The target was a DUF6869 domain-containing protein from Rhodobacterales.

Target sequence, possibly a single domain of the protein: MIPRATVAAALDLPADTDALPEGDLPVDRLARRMLDAMARPDTDETNLWTLDLFHHLCRSAPDLALDTVLAMLDAAPDSAAEIGAGPLTDLMTASGAEVIDRIEGDDRPALTDALREVDATTFEHPFLRARIEAAQG

Starting nanobody, numbered sequentially along the chain: EVQLVESGGGLVQPGRSLTLSCAASGSTISGYKMGWYRQAPGKQRELVAAIDTRRIYYADSVKGRFTISRDNAKNSIYLQMNSLRPEDTALYYCARGNYWEGTYDYWGQGTQVTVSS

A model of the two together, with the target as the first chain:
Amino acid sequence: MIPRATVAAALDLPADTDALPEGDLPVDRLARRMLDAMARPDTDETNLWTLDLFHHLCRSAPDLALDTVLAMLDAAPDSAAEIGAGPLTDLMTASGAEVIDRIEGDDRPALTDALREVDATTFEHPFLRARIEAAQG
Amino acid sequence: EVQLVESGGGLVQPGRSLTLSCAASGSTISGYKMGWYRQAPGKQRELVAAIDTRRIYYADSVKGRFTISRDNAKNSIYLQMNSLRPEDTALYYCARGNYWEGTYDYWGQGTQVTVSS
């Protein structure tokens, strides 16, 4: 669950806004909305808010961002390459050091496929880069 | 009761400009997703432009010619339409949506734009 206040902050909304539903946002729902936005970028403008939220999570709550990526991979394993090139790359760029332990401990084939789309050469920290390369297989 | 009322449509010559307005009542538009859609006879309703707190989106067919804007103090959104073409002829609708659901919950009745010689 992503706290409602976190969603409001990511979208530049007040904490008491009427523009968000009551309750916290399920990670699976965010994952599905992100997949919809990725599949139909020209016709599904109603889900573009998910990019702002996900990028906020990458910086402010990297474990929730990883939970979201894993939920996307579970829902759409055939999209692993796109998930890897987009949201997973954004997460690793923002907070890779904070999630790499969980990534190394996860055995999903779709996560390995997605990791292969992350360009490890863009990472300046040599230990993080080496760990990414090792996880890519 | 949320109501959206469009205005500013009309008959114009190609190459001219129009500004559409959408006034909301019964609730604020502040913080909500807002959009302009259009429907030509025999065609499906299509997105023209959308605005939320952080992003503006335009359909490729109108990009560079149309500008959406929001005035929260007047509880209104606008669509500035420049360099109008005959294919822009349509009934133009204003809409307000929630986050999470991926849909627009409230729609206006539309304002007709006709671009003809």

All structures and outcomes here were computed by a structure prediction model, not measured, and real binding may differ.

## Mutant 1: R54S

Arg54, in the binder's CDR2, lay against target Leu11 and formed salt bridges with Asp12 and Asp52. With serine in its place, the mutant ranked worse than the starting design, which remained the parent. No reliable binding pose emerged. Serine is short and neutral, so it probably could not engage the acidic pair as arginine had.

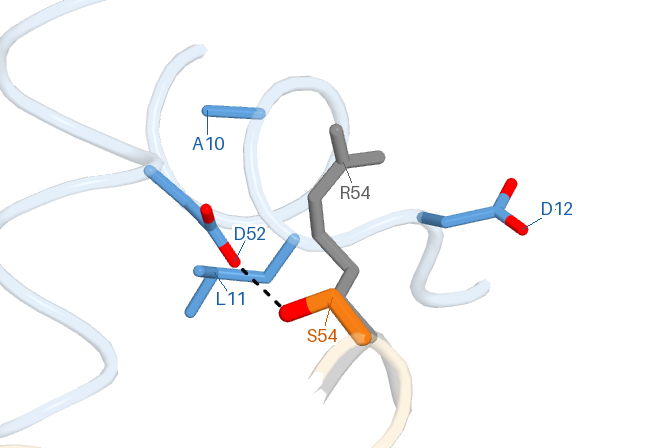
R54S near target Leu11, Asp12 and Asp52, with the old side chain in gray, the new one in orange and target residues in blue. Dashes in these pictures mark polar contacts in a single prediction; the description keeps to bonds found in a majority of the models.

## Mutant 2: Y99Q

Tyr99 in CDR3 rested on a hydrophobic patch formed by target Leu11, Leu13, Ala19, Leu20 and Trp49. Substituting glutamine was predicted to weaken binding. The mutant could not be placed on the target with confidence, but a flexible polar amide was plausibly a poor replacement for a broad ring on such a nonpolar surface.

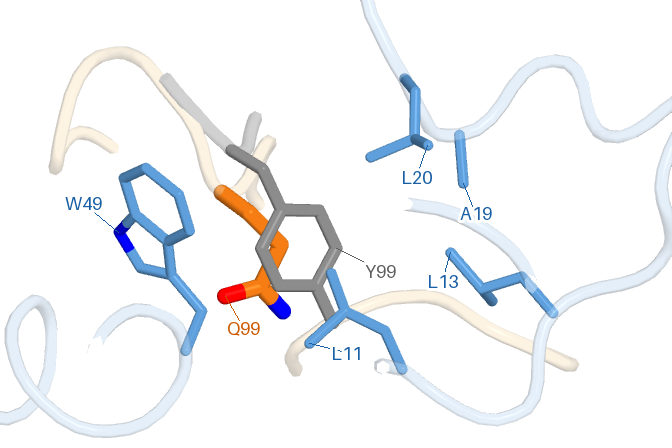
Y99Q among target Leu11, Leu13, Ala19, Leu20 and Trp49.

## Mutant 3: T53P

Thr53 in CDR2 hydrogen-bonded to the backbone of target Leu11 and touched Leu13. The proline mutant was expected to be a stronger binder, and it became the parent.

Pro53 only grazed target Leu11, Asp12 and Leu13, but other contacts shifted. Binder Lys33 gained a salt bridge with target Glu45 and traded its hydrogen bond to the Thr46 backbone for packing against that residue. Binder Arg55 settled against target Leu48, while binder Tyr37 lost its hydrogen bond to Glu45. Proline restricts the backbone, so the benefit may have come from a loop shape that positioned other side chains better.

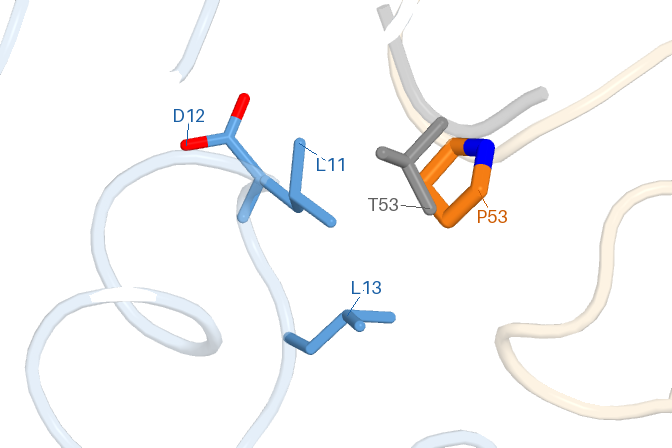
T53P beside target Leu11, Asp12 and Leu13.

## Mutant 4: W100D

The ring of Trp100 in CDR3 contacted target Val7, Leu20, Pro21, Leu25 and Arg29, and its backbone hydrogen-bonded to Arg33. The aspartate mutant was far inferior to the parent by the score. Its pose was uncertain. Although target arginines lay nearby, the site was largely hydrophobic, and a small carboxylate probably left it unfilled while being costly to strip of water.

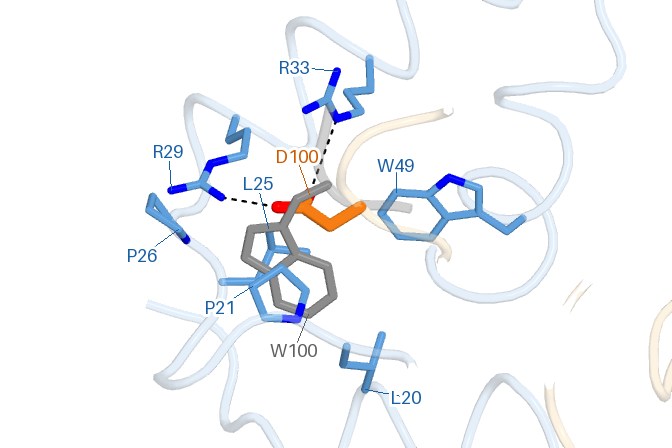
W100D with target Leu20, Pro21, Leu25, Arg29 and Arg33.

## Mutant 5: A50K

Ala50 in CDR2 made only glancing contact with target Glu45. Lysine here was predicted to weaken binding greatly. The prediction gave no dependable arrangement of the complex. Opposite charges attract only usefully when the side chains fit, and there may have been too little room for lysine, especially with binder Lys33 already paired to that glutamate.

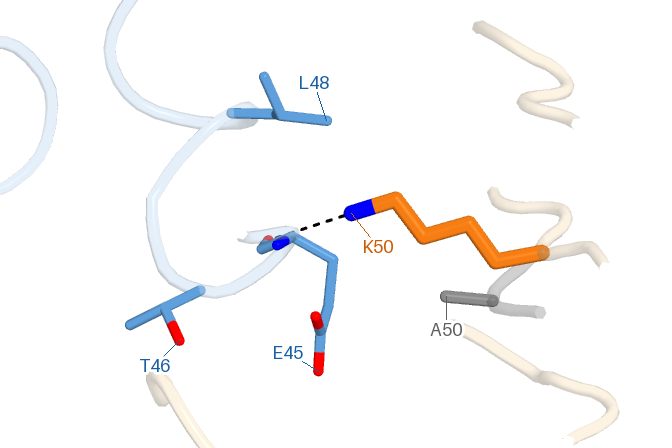
A50K near target Glu45, Thr46 and Leu48.

## Mutant 6: R54Y

In the Pro53 parent, binder Arg54 packed against target Leu11, Asp12 and Asp52 and was salt-bridged to both aspartates. A tyrosine substitution ranked far worse. With no trustworthy pose, its contacts were unknown. Tyrosine removed the positive charge, and its rigid ring probably also fitted poorly where a flexible chain had lain.

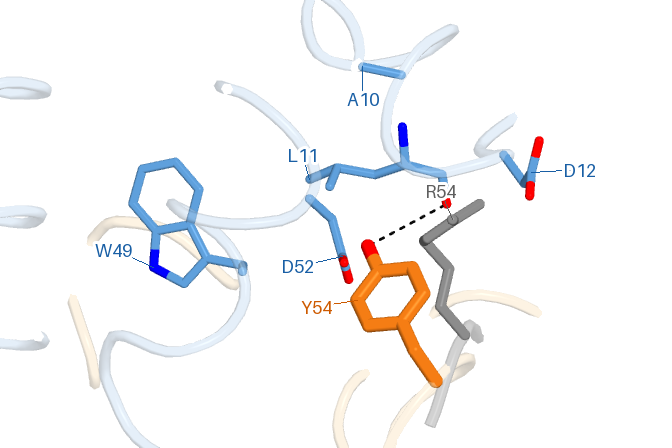
R54Y with target Leu11, Asp12, Trp49 and Asp52.

## Mutant 7: G102T

Gly102 in CDR3 hydrogen-bonded through its backbone to target Thr46. The threonine mutant was expected to be a much weaker binder, and its placement was unresolved. Glycine permits close approach and unusual backbone angles, either of which a branched side chain could have prevented.

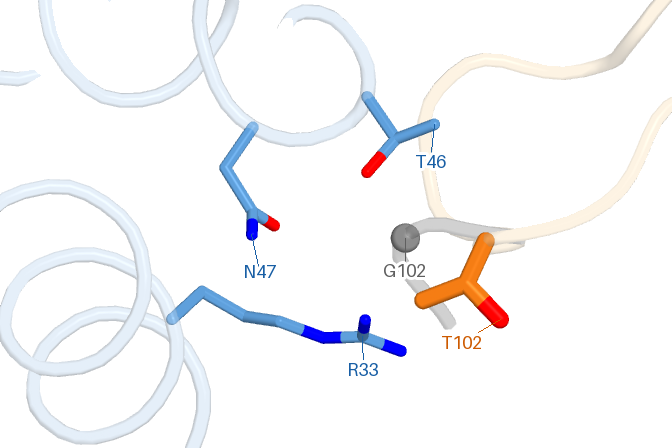
G102T beside target Arg33, Thr46 and Asn47.

## Mutant 8: Y32R

Tyr32 in CDR1 lay over target Asp18 and Ala19 and hydrogen-bonded to the Asp18 backbone. Changing it to arginine made the design far inferior by the score. No convincing complex was obtained. A positive charge near the aspartate apparently could not make up for the way tyrosine fitted this target loop.

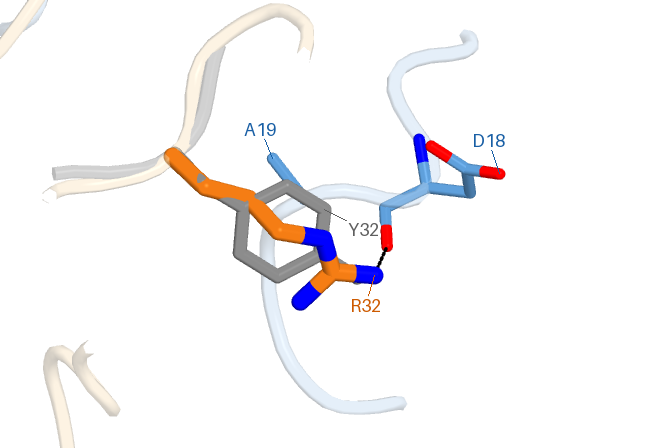
Y32R next to target Asp18 and Ala19.

## Mutant 9: R54N

Asparagine replaced binder Arg54, the partner of target Asp12 and Asp52 and a packing neighbor of Leu11. The substitution was predicted to weaken binding. Asn54 formed a hydrogen bond to the backbone of target Leu11, but the salt bridges and packing were gone. Together with serine and tyrosine, this suggested that a neutral polar group was not enough at this acidic site.

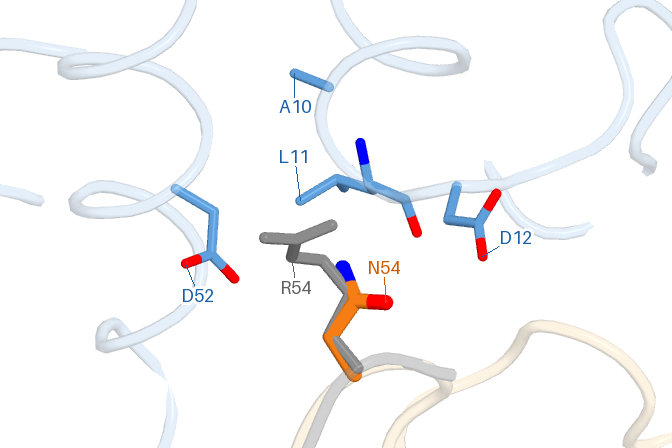
R54N near target Ala10, Leu11, Asp12 and Asp52.

## Mutant 10: Y32L

Binder Tyr32, which covered target Asp18 and Ala19 and bonded to the Asp18 backbone, was changed to leucine. This mutant ranked far worse than the parent, and how it would sit on the target was unclear. Leucine is hydrophobic but has neither a flat ring nor a hydroxyl, so one or both of those features probably mattered.

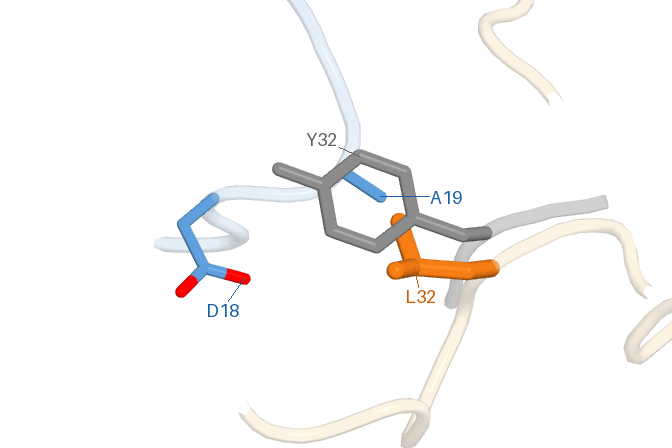
Y32L beside target Asp18 and Ala19.

## Mutant 11: R55K

Arg55 in CDR2 leaned on target Leu48 and formed a salt bridge with Asp52. With lysine there, the nanobody was expected to be a much weaker binder. It had no well-defined pose. Since the charge was preserved, the likely loss was arginine's longer reach or its flat guanidinium group, which pairs well with a carboxylate.

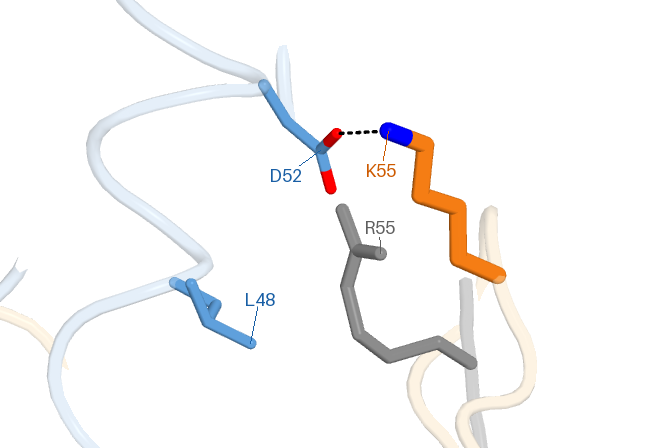
R55K with target Leu48 and Asp52.

## Mutant 12: W100Y

Tyrosine replaced binder Trp100 at the site lined by target Val7, Leu20, Pro21, Leu25 and Arg29. The substitution was predicted to strengthen binding greatly and was carried forward with T53P as the new parent.

Tyr100 kept the contacts with target Val7, Leu20, Pro21 and Leu25, as well as its backbone hydrogen bond to Arg33, and packed against Trp49 instead of Arg29. Binder Arg55 also gained a hydrogen bond to the backbone of target Leu48. The smaller ring may have seated more comfortably while preserving the nonpolar surface that aspartate had lacked.

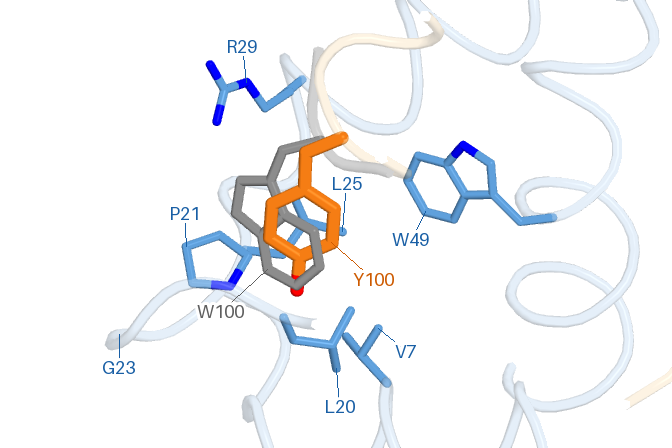
W100Y among target Val7, Leu20, Pro21, Leu25, Arg29 and Trp49.

## Mutant 13: T28Y

Thr28 in CDR1 just brushed target Asp18. The tyrosine mutant was far inferior to the new parent by the score. Tyr28 found no consistent contact with the target, and binder Arg55 lost its hydrogen bond to the target's Leu48 backbone. The bulky ring may have disturbed CDR1, but the contacts did not explain so large a drop.

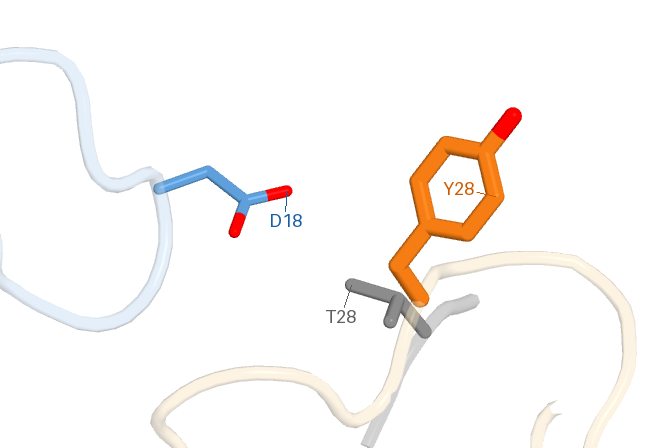
T28Y near target Asp18.

## Mutant 14: S30F

Ser30, also in CDR1, was in marginal contact with target Ala19. Phenylalanine at this position ranked far worse. Phe30 packed against target Pro14, while the hydrogen bond from binder Arg55 to target Leu48 again disappeared. Accommodating the ring at the edge may have shifted the binder enough to outweigh the new hydrophobic contact.

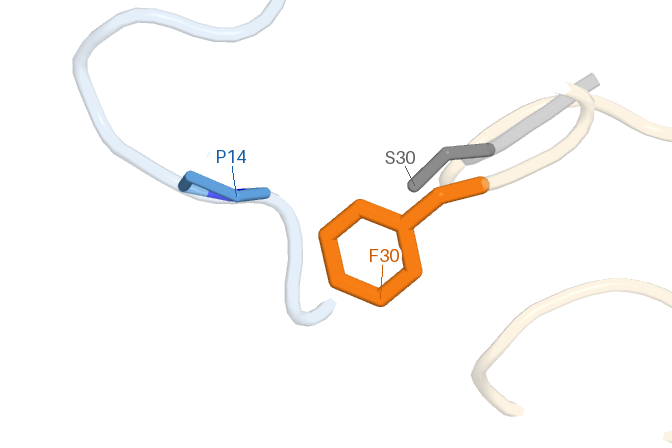
S30F beside target Pro14.

## Mutant 15: R54K

Binder Arg54, still touching target Leu11 and salt-bridged to Asp12 and Asp52, was changed to lysine. The mutant was superior by the score and became the parent, now carrying T53P, R54K and W100Y.

Lys54 packed against the same residues but kept only the Asp12 salt bridge. Binder Arg55 and Tyr57 lost their hydrogen bonds to the backbones of target Leu48 and Asp42, respectively. A long, positive side chain probably set lysine apart from the neutral substitutions, although the contacts did not explain its advantage over arginine. The result also suggested that losing the Arg55 hydrogen bond was not enough to account for the outcomes of T28Y and S30F.

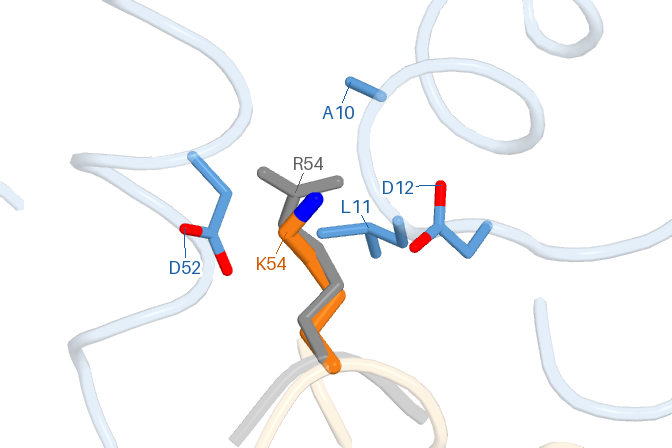
R54K with target Ala10, Leu11, Asp12 and Asp52.

## Mutant 16: Y32R

Arginine again replaced binder Tyr32, which in this parent still lay on target Asp18 and Ala19 and bonded to the Asp18 backbone. The substitution was predicted to weaken binding sharply and was not kept.

Arg32 retained the hydrogen bond and the Ala19 contact and added a salt bridge with target Asp18. However, it no longer packed against Asp18, and binder Tyr100 lost a contact with target Arg29 that the parent had regained. An exposed salt bridge often contributes little, and the aromatic ring's packing was probably worth more.

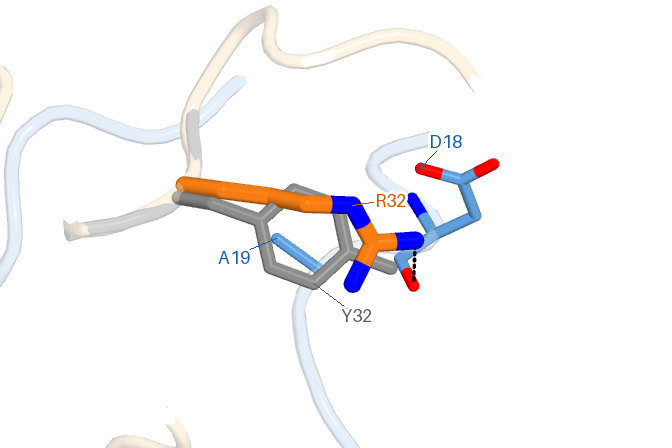
Y32R alongside target Asp18 and Ala19.

## The resulting design

The best design was mutant 15, with T53P, R54K and W100Y, and it ranked far better than the starting nanobody.

Its sequence: EVQLVESGGGLVQPGRSLTLSCAASGSTISGYKMGWYRQAPGKQRELVAAIDPKRIYYADSVKGRFTISRDNAKNSIYLQMNSLRPEDTALYYCARGNYYEGTYDYWGQGTQVTVSS

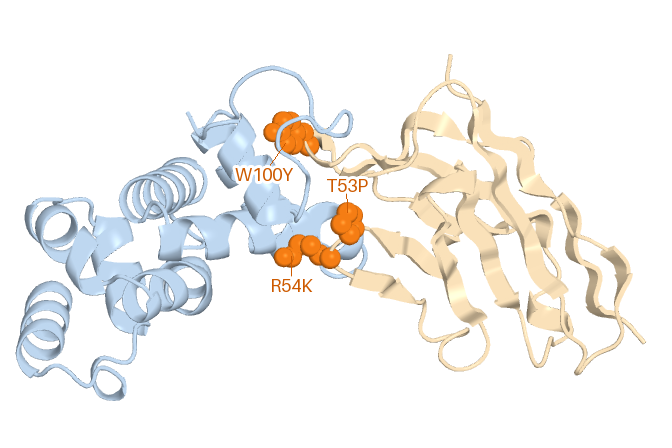
The whole final complex, with the target in pale blue, the binder in pale orange and the side chains changed by T53P, R54K and W100Y as orange spheres.

## What the target wants from a binder

The predictions favored aromatic CDR3 residues on the target's hydrophobic surface. Binder Tyr99 covered target Leu11, Leu20 and Trp49, while Tyr100 suited the site around Val7, Pro21 and Leu25 much better than tryptophan did. Glycine was preferred to threonine at binder position 102, where the backbone met target Thr46. In CDR1, tyrosine was preferred at position 32, against target Asp18 and Ala19.

At the acidic sites, the predictions favored particular positive side chains: lysine at binder position 54 for target Asp12, and arginine at 55 for Asp52, with proline preceding them at 53. Binder Lys33, Leu47, Tyr57 and Tyr104 surrounded target Glu45, and binder Glu101 paired with target Arg29 and Arg33, although none of these positions was varied.

The substitutions to avoid, by these predictions, were neutral residues at binder position 54, non-aromatic replacements at 32, 99 and 100, lysine at 55, and added bulk at 28, 30, 50 and 102. Placing a charge near an opposite one on the target was not sufficient, and side-chain shape appeared to matter as well.